The target was a DUF4258 domain-containing protein from the Terrabacteria group.

Target sequence: MNMKTVKKALMTSKVTIGEHAKDRMAKRGYTRKDLISCIMTGSIVEHQIRKGKPCLLIEGQDLDELPIAMVIGHDLKPGYLKVVTVMPPLKGKFKRVI

Starting nanobody, numbered sequentially along the chain: QLQLVESGGGLVQAGGSLRLSCTASGSSSFMGWFRQGPGKEREFVAYIRSDGSRTYYADSVKGRFTISRDNAKNTLYLQMNSLKSEDTAVYYCAAFRVEGDIIIAVWGKGTRVTVSS

The predicted pose of the binder on its target:
Amino acid sequence: MNMKTVKKALMTSKVTIGEHAKDRMAKRGYTRKDLISCIMTGSIVEHQIRKGKPCLLIEGQDLDELPIAMVIGHDLKPGYLKVVTVMPPLKGKFKRVI
Amino acid sequence: QLQLVESGGGLVQAGGSLRLSCTASGSSSFMGWFRQGPGKEREFVAYIRSDGSRTYYADSVKGRFTISRDNAKNTLYLQMNSLKSEDTAVYYCAAFRVEGDIIIAVWGKGTRVTVSS
């Protein structure tokens, strides 16, 4: 899974917003438009494994050009990706390499 | 119901210019341009923030294409300069919304651009 695949899923209406991600958006003040902006402007920062499943940590910009990060993984539905969570970028953990 | 209508496509010689327009019939705050060349997958071209303050371009068009918007007219523009044969494609504008928990991409019908050598 790479950024081309993530952007293609967005363009073909195959990205879902997970319930945990919705909760974090409400608590942290991120909108659905910020998720779209994060994907369109984003780069992979880290490959992760969560509950035995591969995920991507992506960092991009929200609609105010502030840094935003998200975790995106495969959904149970074939061909779909799921936004697992959304957060501010982790301090000092990212290598900001393009 | 959101609808997008592109216009401004046509036949143009290499090195020439075209300006594309996309008018939205409903409320949208996130719009961009995409294109699909013959036998290729649809690819990102450019997007602009709703307030017009920030733009993003695919590397293949950077420096040649300029995206803009007029929020009063709910219209998105793409100025295409220094056109090359590889720019031949159907150009689409897109808007995004969420339906249930799925992010939905809404597309226009496209406008054809043909660049002759």

Every structure and binding outcome described here was computed rather than measured.

Engineered into the starting nanobody, S29→Y and V98→T roughly preserved predicted binding. Y29 settled against target K33, which serine had only grazed, while T98 kept valine's contact with target R32 but lost target I17. The gain and loss may have cancelled, and the starting design remained the incumbent.

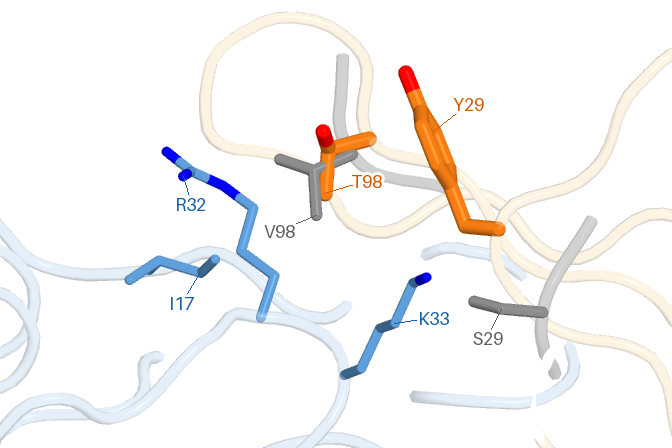
V98→T and S29→Y, with old side chains gray, new ones orange, and target I17, R32 and K33 blue. Only one of the repeated predictions is pictured each time, with dashes for its possible hydrogen bonds; the text follows the consensus of the predictions, so the two can differ.

Under F30→I and R54→S, interaction with the target was predicted to be favoured. I30 kept phenylalanine's contact with target I36 and added target K33, while S54 brushed target L63 and E65, where arginine had found no lasting partner. Binder Y47 also came to rest on target S37 and M40, suggesting that the smaller side chains allowed a closer fit. Both substitutions were kept.

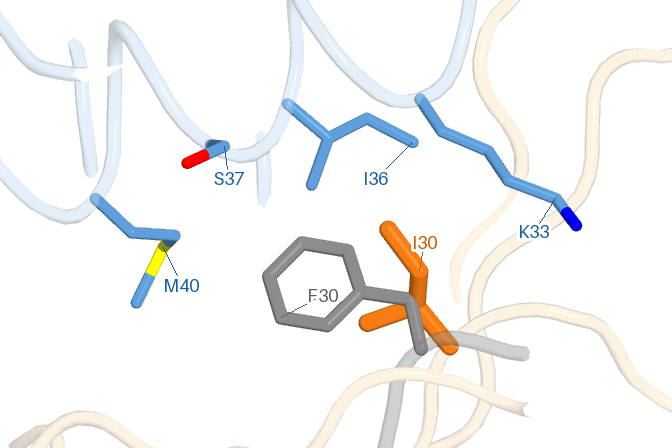
F30→I with target K33, I36, S37 and M40.

With the incumbent as the baseline, S28→G, S50→D and R97→Y raised predicted affinity. Neither serine had steadily engaged the target, but now G28 hydrogen-bonded through its backbone to target K33, and D50 formed a salt bridge with the same lysine. Position 97 stayed out of contact, so capturing that positive residue was the likelier explanation. All three were carried forward.

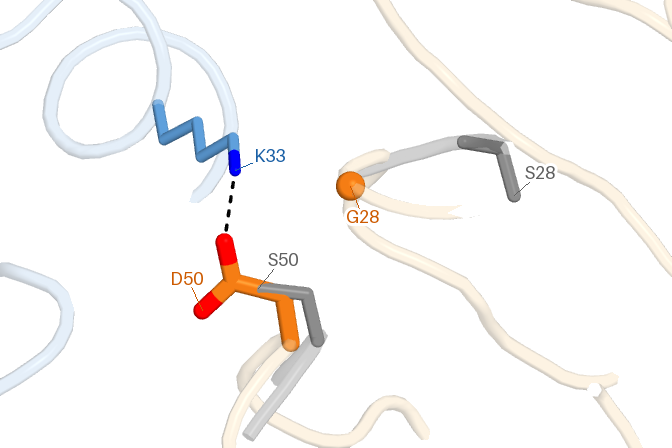
S50→D and S28→G with target K33.

The takeaway for I30→P, R49→S, D50→L and F96→A was that predicted binding deteriorated sharply. No reliable pose emerged, leaving only the old contacts to interpret. I30 had touched target I36, R49 and D50 had formed salt bridges with target D64 and K33 respectively, and F96 had covered target L10, I36 and M40, a hydrophobic patch that alanine could hardly span. The incumbent stayed.

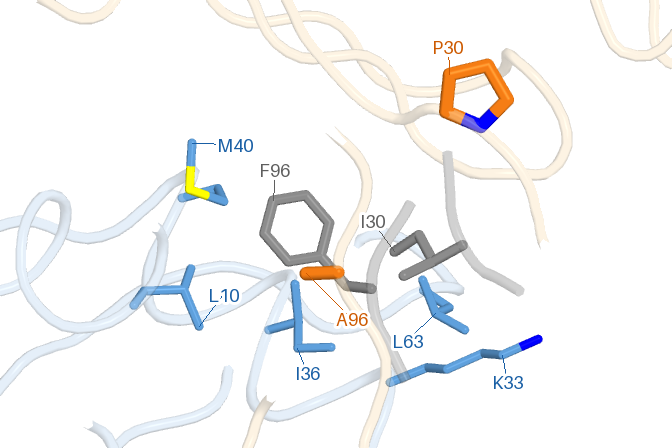
F96→A and I30→P with target L10, K33, I36, M40 and L63.

Checked in silico, G28→S, Y56→P and D101→L looked like a downgrade and were dropped. S28 lost the backbone hydrogen bond to target K33, and P56 gave up tyrosine's packing against target T41. L101 retained the backbone pairing with target I17 but could not replace aspartate's salt bridge to target K22. Any of these losses might have contributed.

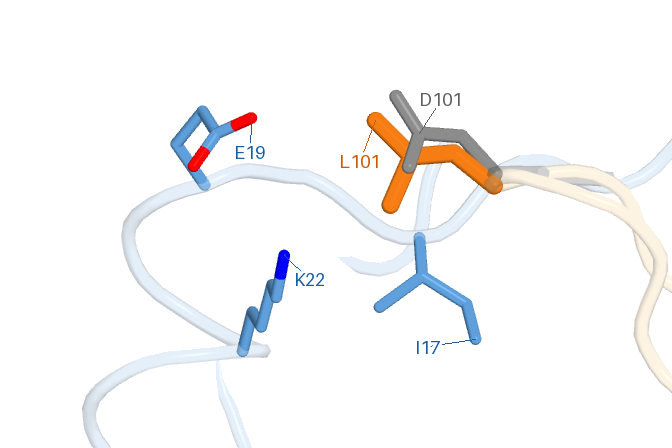
D101→L with target I17, E19 and K22.

Built into the incumbent, S29→V, D101→F, I102→V and I104→F loosened modelled binding and were discarded. F101 exchanged the salt bridge for packing against target E19 and K22, while the other new side chains made slight contact at most. Elsewhere, binder E41 lost its salt bridge to target K4, so part of the cost may have been indirect.

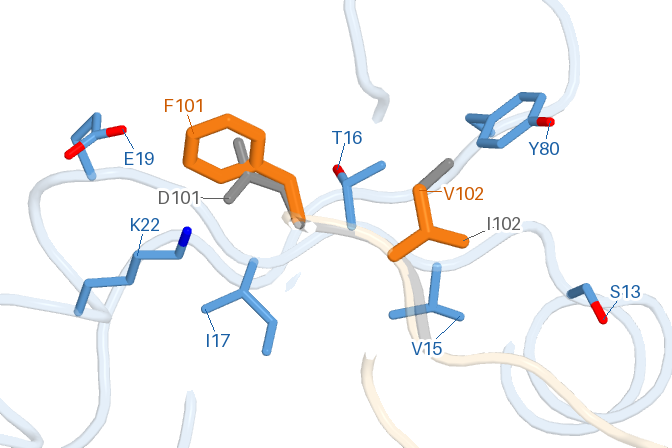
D101→F and I102→V with target V15, T16, I17, E19, K22 and Y80.

Under Y47→T and D101→W, the predicted interaction was essentially unaffected, and the incumbent stood. Y47 had hydrogen-bonded to target S37 and lain across target M40, T41 and L63; threonine kept only the methionine contact. W101 lost the salt bridge but spread over target I17, K22, M25 and R32, so its broad ring may have compensated.

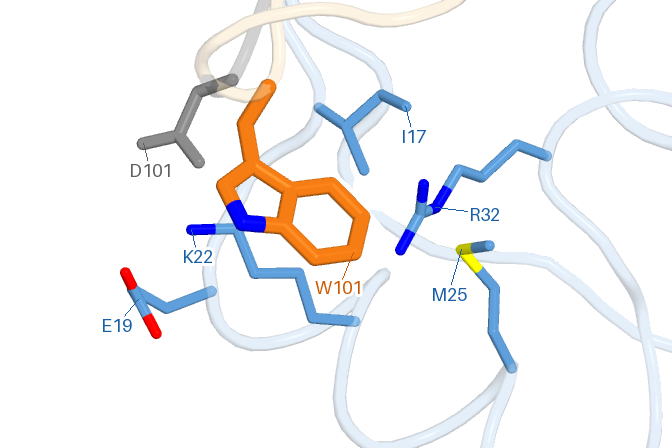
D101→W with target I17, E19, K22, M25 and R32.

Relative to the incumbent, D50→W and D101→E greatly lowered predicted affinity and were rejected. W50 only skimmed target K33, without a charge to pair with it. E101 stayed near the like-charged target E19 yet no longer bridged to target K22, showing that conserving a charge need not conserve its partner. Binder E41 also parted from target K4.

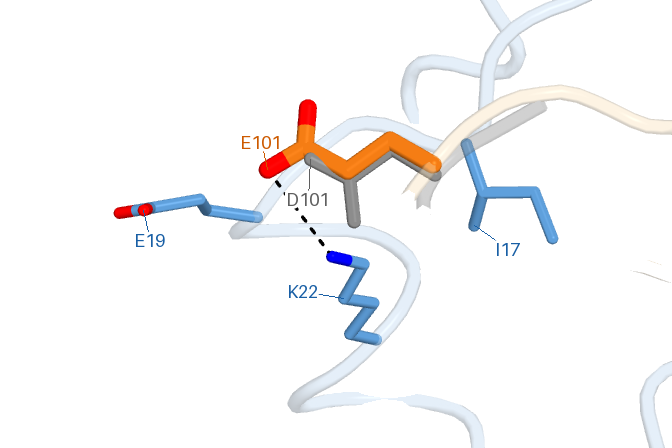
D101→E with target I17, E19 and K22.

For I30→V, D50→Q, S54→W and I102→V, the takeaway was that computed binding deteriorated, so none was kept. V30 drew away from target I36, and Q50 reduced the salt bridge with target K33 to a hydrogen bond, probably a weaker attraction. W54 and V102 made only glancing contacts, apparently offering little in return.

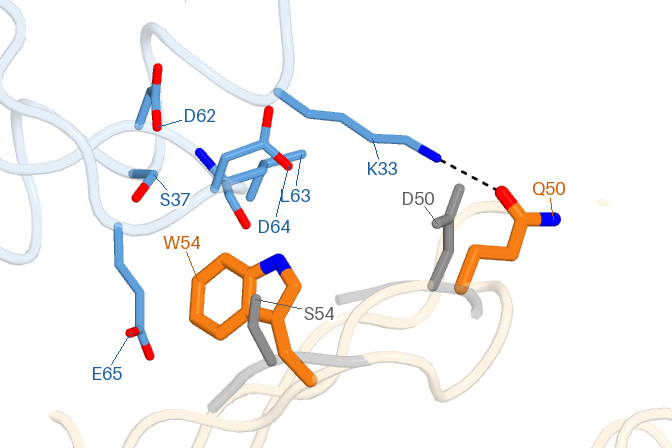
S54→W and D50→Q with target K33, S37, L63, D64 and E65.

Checked in silico, I30→P and R49→S looked like a wash, leaving the incumbent in place. P30 nestled against target K33 and I36, while S49 surrendered the salt bridge to target D64. Because this pair was tolerated, the sharp decline in the earlier step containing it probably involved D50→L, F96→A or both.

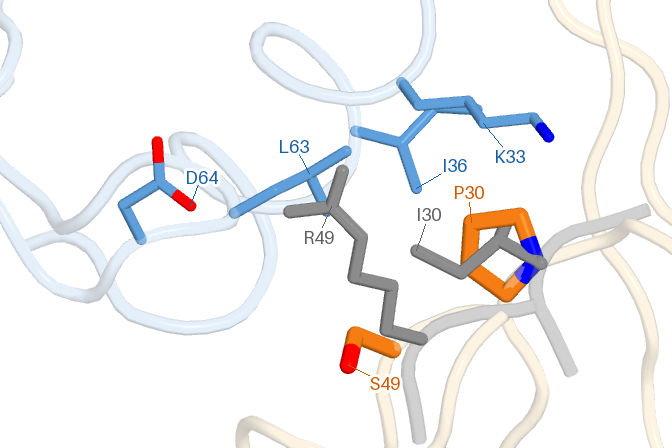
I30→P and R49→S with target K33, I36, L63 and D64.

Engineered into the incumbent, Y47→V and I104→D loosened predicted binding severely and were dropped. The nanobody could not be placed with confidence. Valine lacked tyrosine's reach across target S37, M40 and T41, but similarly small threonine had been tolerated alongside W101. The new charge at position 104 was therefore also suspect, although isoleucine there had merely brushed target S13.

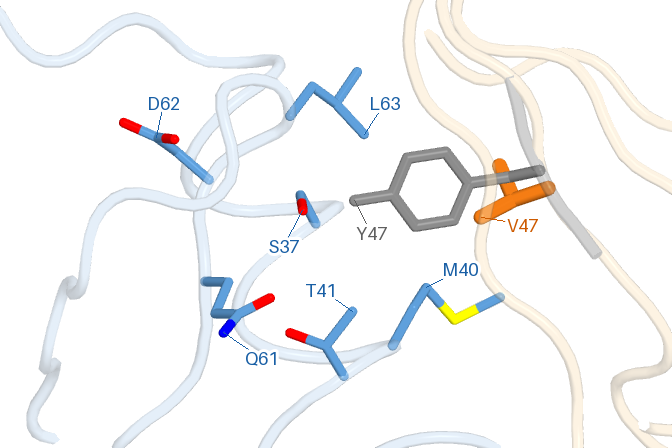
Y47→V with target S37, M40, T41 and L63.

Under G28→L, S29→N, F96→L and A105→L, the modelled interaction was strongly disfavoured, and the incumbent stayed. L28 lost the hydrogen bond to target K33, though N29 made its own. L96 left the hydrophobic patch for that lysine, and position 105 moved from target M11 to L10. Binder V98 and I103 lost packing too, suggesting a shift across the interface.

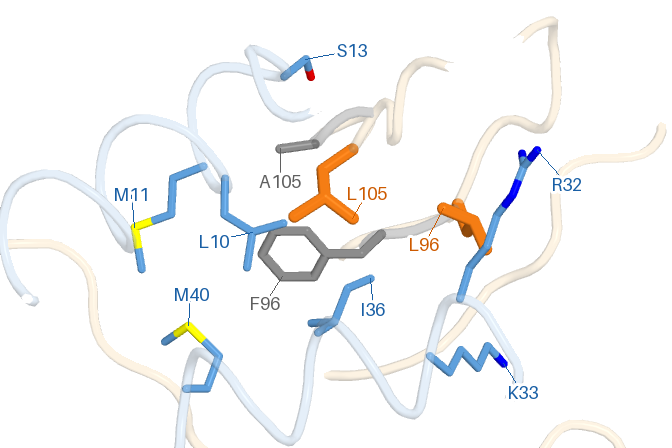
A105→L and F96→L with target L10, M11, S13, K33, I36 and M40.

Against the same baseline, G28→Y, D50→Q and Y56→Q lowered predicted affinity and were set aside. Q56 traded packing on target T41 for contact with target E65 and hydrogen bonds to target S37 and the backbone of target D62. Positions 28 and 50 both released target K33, which may have outweighed those additions.

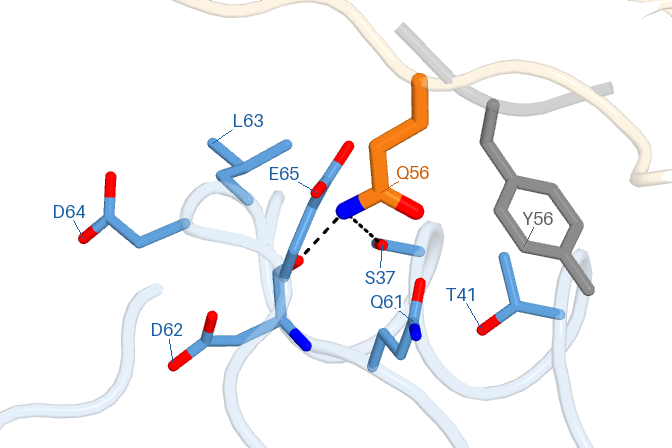
Y56→Q with target S37, T41, D62 and E65.

The takeaway for Y47→F, I104→V and A105→E was a steep deterioration in predicted binding, and none was retained. No trustworthy complex emerged. Phenylalanine lacked the hydroxyl for bonding to target S37, and glutamate put bulk and charge where alanine had fitted against target M11. Either was a plausible cause, but this step could not separate them from I104→V.

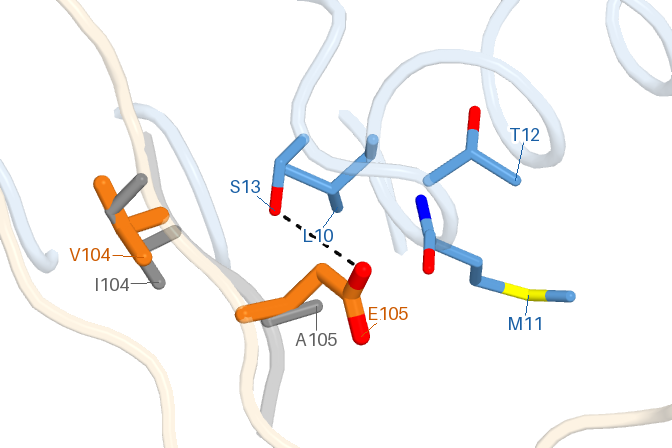
A105→E and I104→V with target L10, M11, T12 and S13.

Evaluated computationally, Y47→Q, Y56→Q and A105→L looked like a downgrade and were discarded. Both glutamines hydrogen-bonded to target S37, but the tyrosines' packing against target M40 and T41 vanished. L105 again swapped target M11 for L10, and binder V98 and I103 again lost packing, hinting that leucine was too large for that spot.

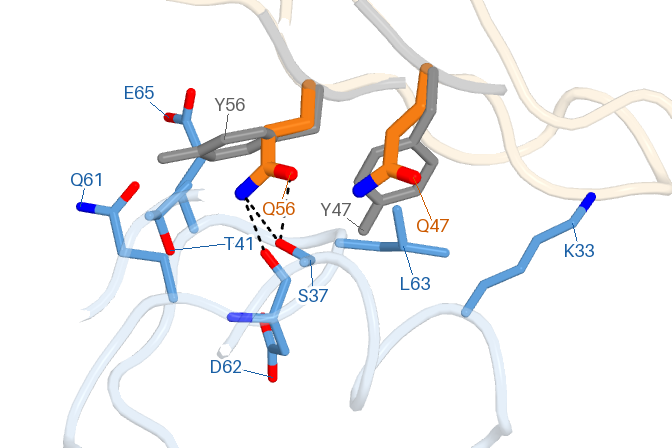
Y56→Q and Y47→Q with target S37, T41, D62 and L63, the old binder overlaid on the new pose.

Introduced into the incumbent, R49→N and D51→S tightened predicted binding, and both were kept. N49 replaced arginine's salt bridge to target D64 with a hydrogen bond to the backbone of target L63, a job well suited to a short amide. Position 51 had no lasting contact before or after, though removing its charge may have mattered. Binder R42 also gained packing against target M11.

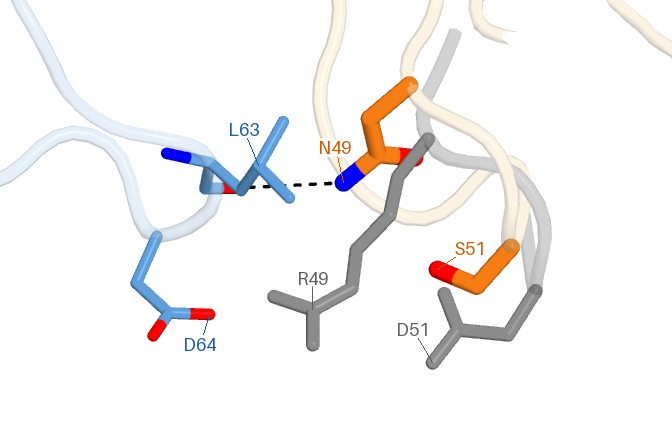
R49→N and D51→S with target L63 and D64.

Under S29→Y, I30→V, S53→T and D101→G, interaction was predicted to be favoured, and all four entered the incumbent. G101 kept the backbone pairing with target I17 while shedding both the salt bridge to target K22 and the likely repulsion from target E19, perhaps a net benefit. V30 gave up target L63 but this time held target K33 and I36. Y29 and T53 had no steady partners.

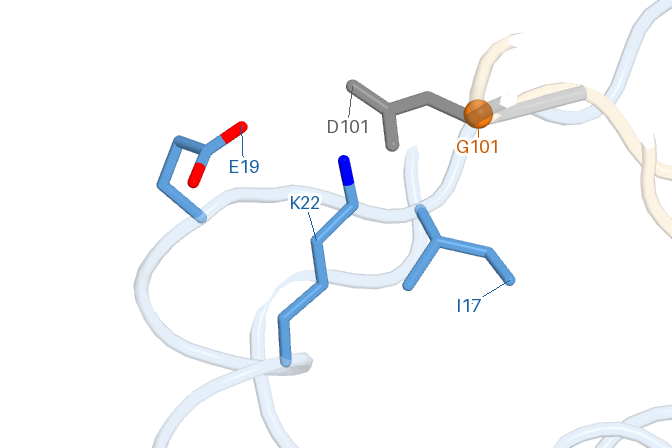
D101→G with target I17, E19 and K22.

With the new incumbent as the baseline, Y47→H and I103→M lowered predicted affinity and were rejected. M103 kept isoleucine's contacts and reached farther, to target L35 and I39. H47 lost the hydrogen bond to target S37 and the packing against target T41. Those losses may have dominated, or flexible methionine may have fitted less well despite touching more.

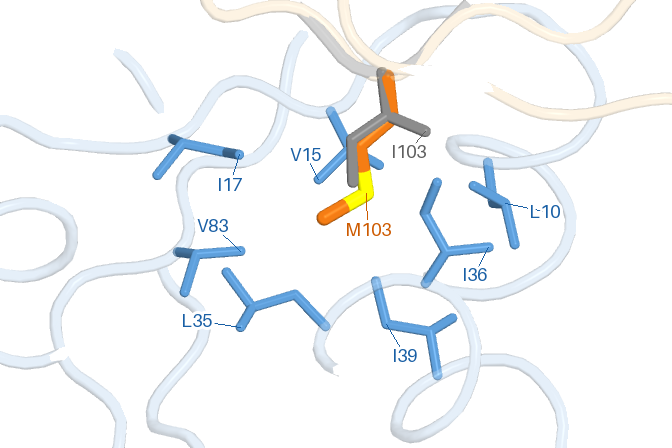
I103→M with target L10, V15, I17, L35, I36 and I39.

For G28→W and V30→F, the takeaway was that modelled binding deteriorated badly, so neither was kept. W28 forfeited the backbone hydrogen bond to target K33, and F30 held target I36 but let go of that lysine. Binder Y47 also lost packing against target S37. The large rings probably crowded this region.

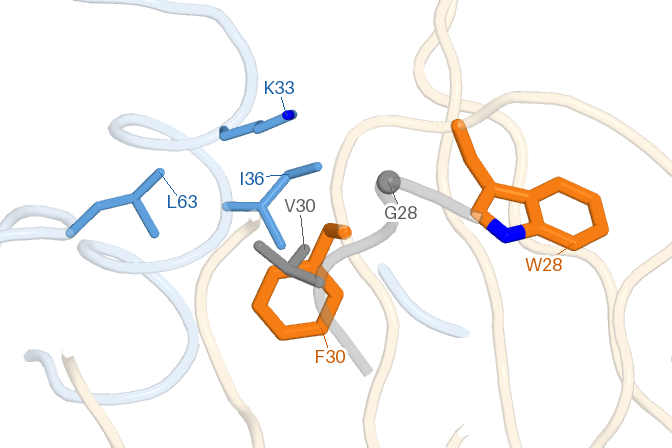
V30→F and G28→W with target K33, I36 and L63.

The best design overall carried S28→G, S29→Y, F30→V, R49→N, S50→D, D51→S, S53→T, R54→S, R97→Y and D101→G. It was predicted to bind far better than the starting nanobody, with a confidently modelled interface.

Final sequence: QLQLVESGGGLVQAGGSLRLSCTASGSGYVMGWFRQGPGKEREFVAYINDSGTSTYYADSVKGRFTISRDNAKNTLYLQMNSLKSEDTAVYYCAAFYVEGGIIIAVWGKGTRVTVSS

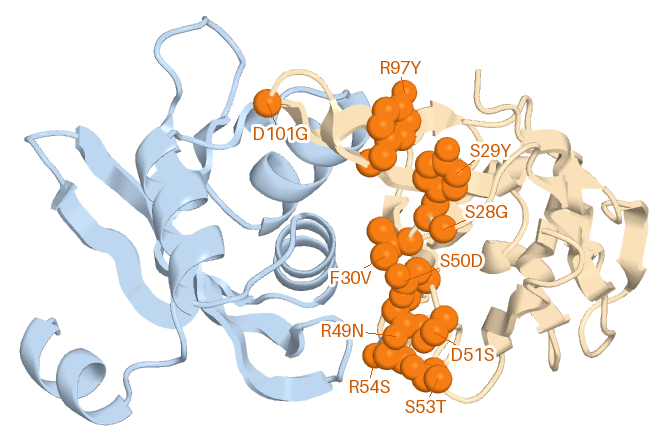
The final complex, with the target pale blue, the binder pale orange and side chains differing from the start as orange spheres.

The predictions favoured a binder that covered target L10, M11, I17, I36 and M40 with hydrophobic side chains, supplied by F34, F44, F96, V98, I103 and W107, plus a small alanine at 105. Backbone hydrogen bonds tied binder positions 101, 103 and 105 to target I17, V15 and S13, and position 101 needed no side chain for this. Around target K33, the preference was for glycine at 28, a compact aliphatic residue at 30 and aspartate at 50. Tyrosines at 47 and 56 suited the target helix bearing S37 and T41, while small polar residues at 49 and 54 suited target L63 and E65.

The predictions argued against bulk at 28 or 105, an aromatic ring at 30, negative charge at 104 or 105, and removing the charge at 50 or the rings at 56 and 96. Replacing Y47 was usually unfavourable too. Because every step combined substitutions, each of these preferences remained an inference.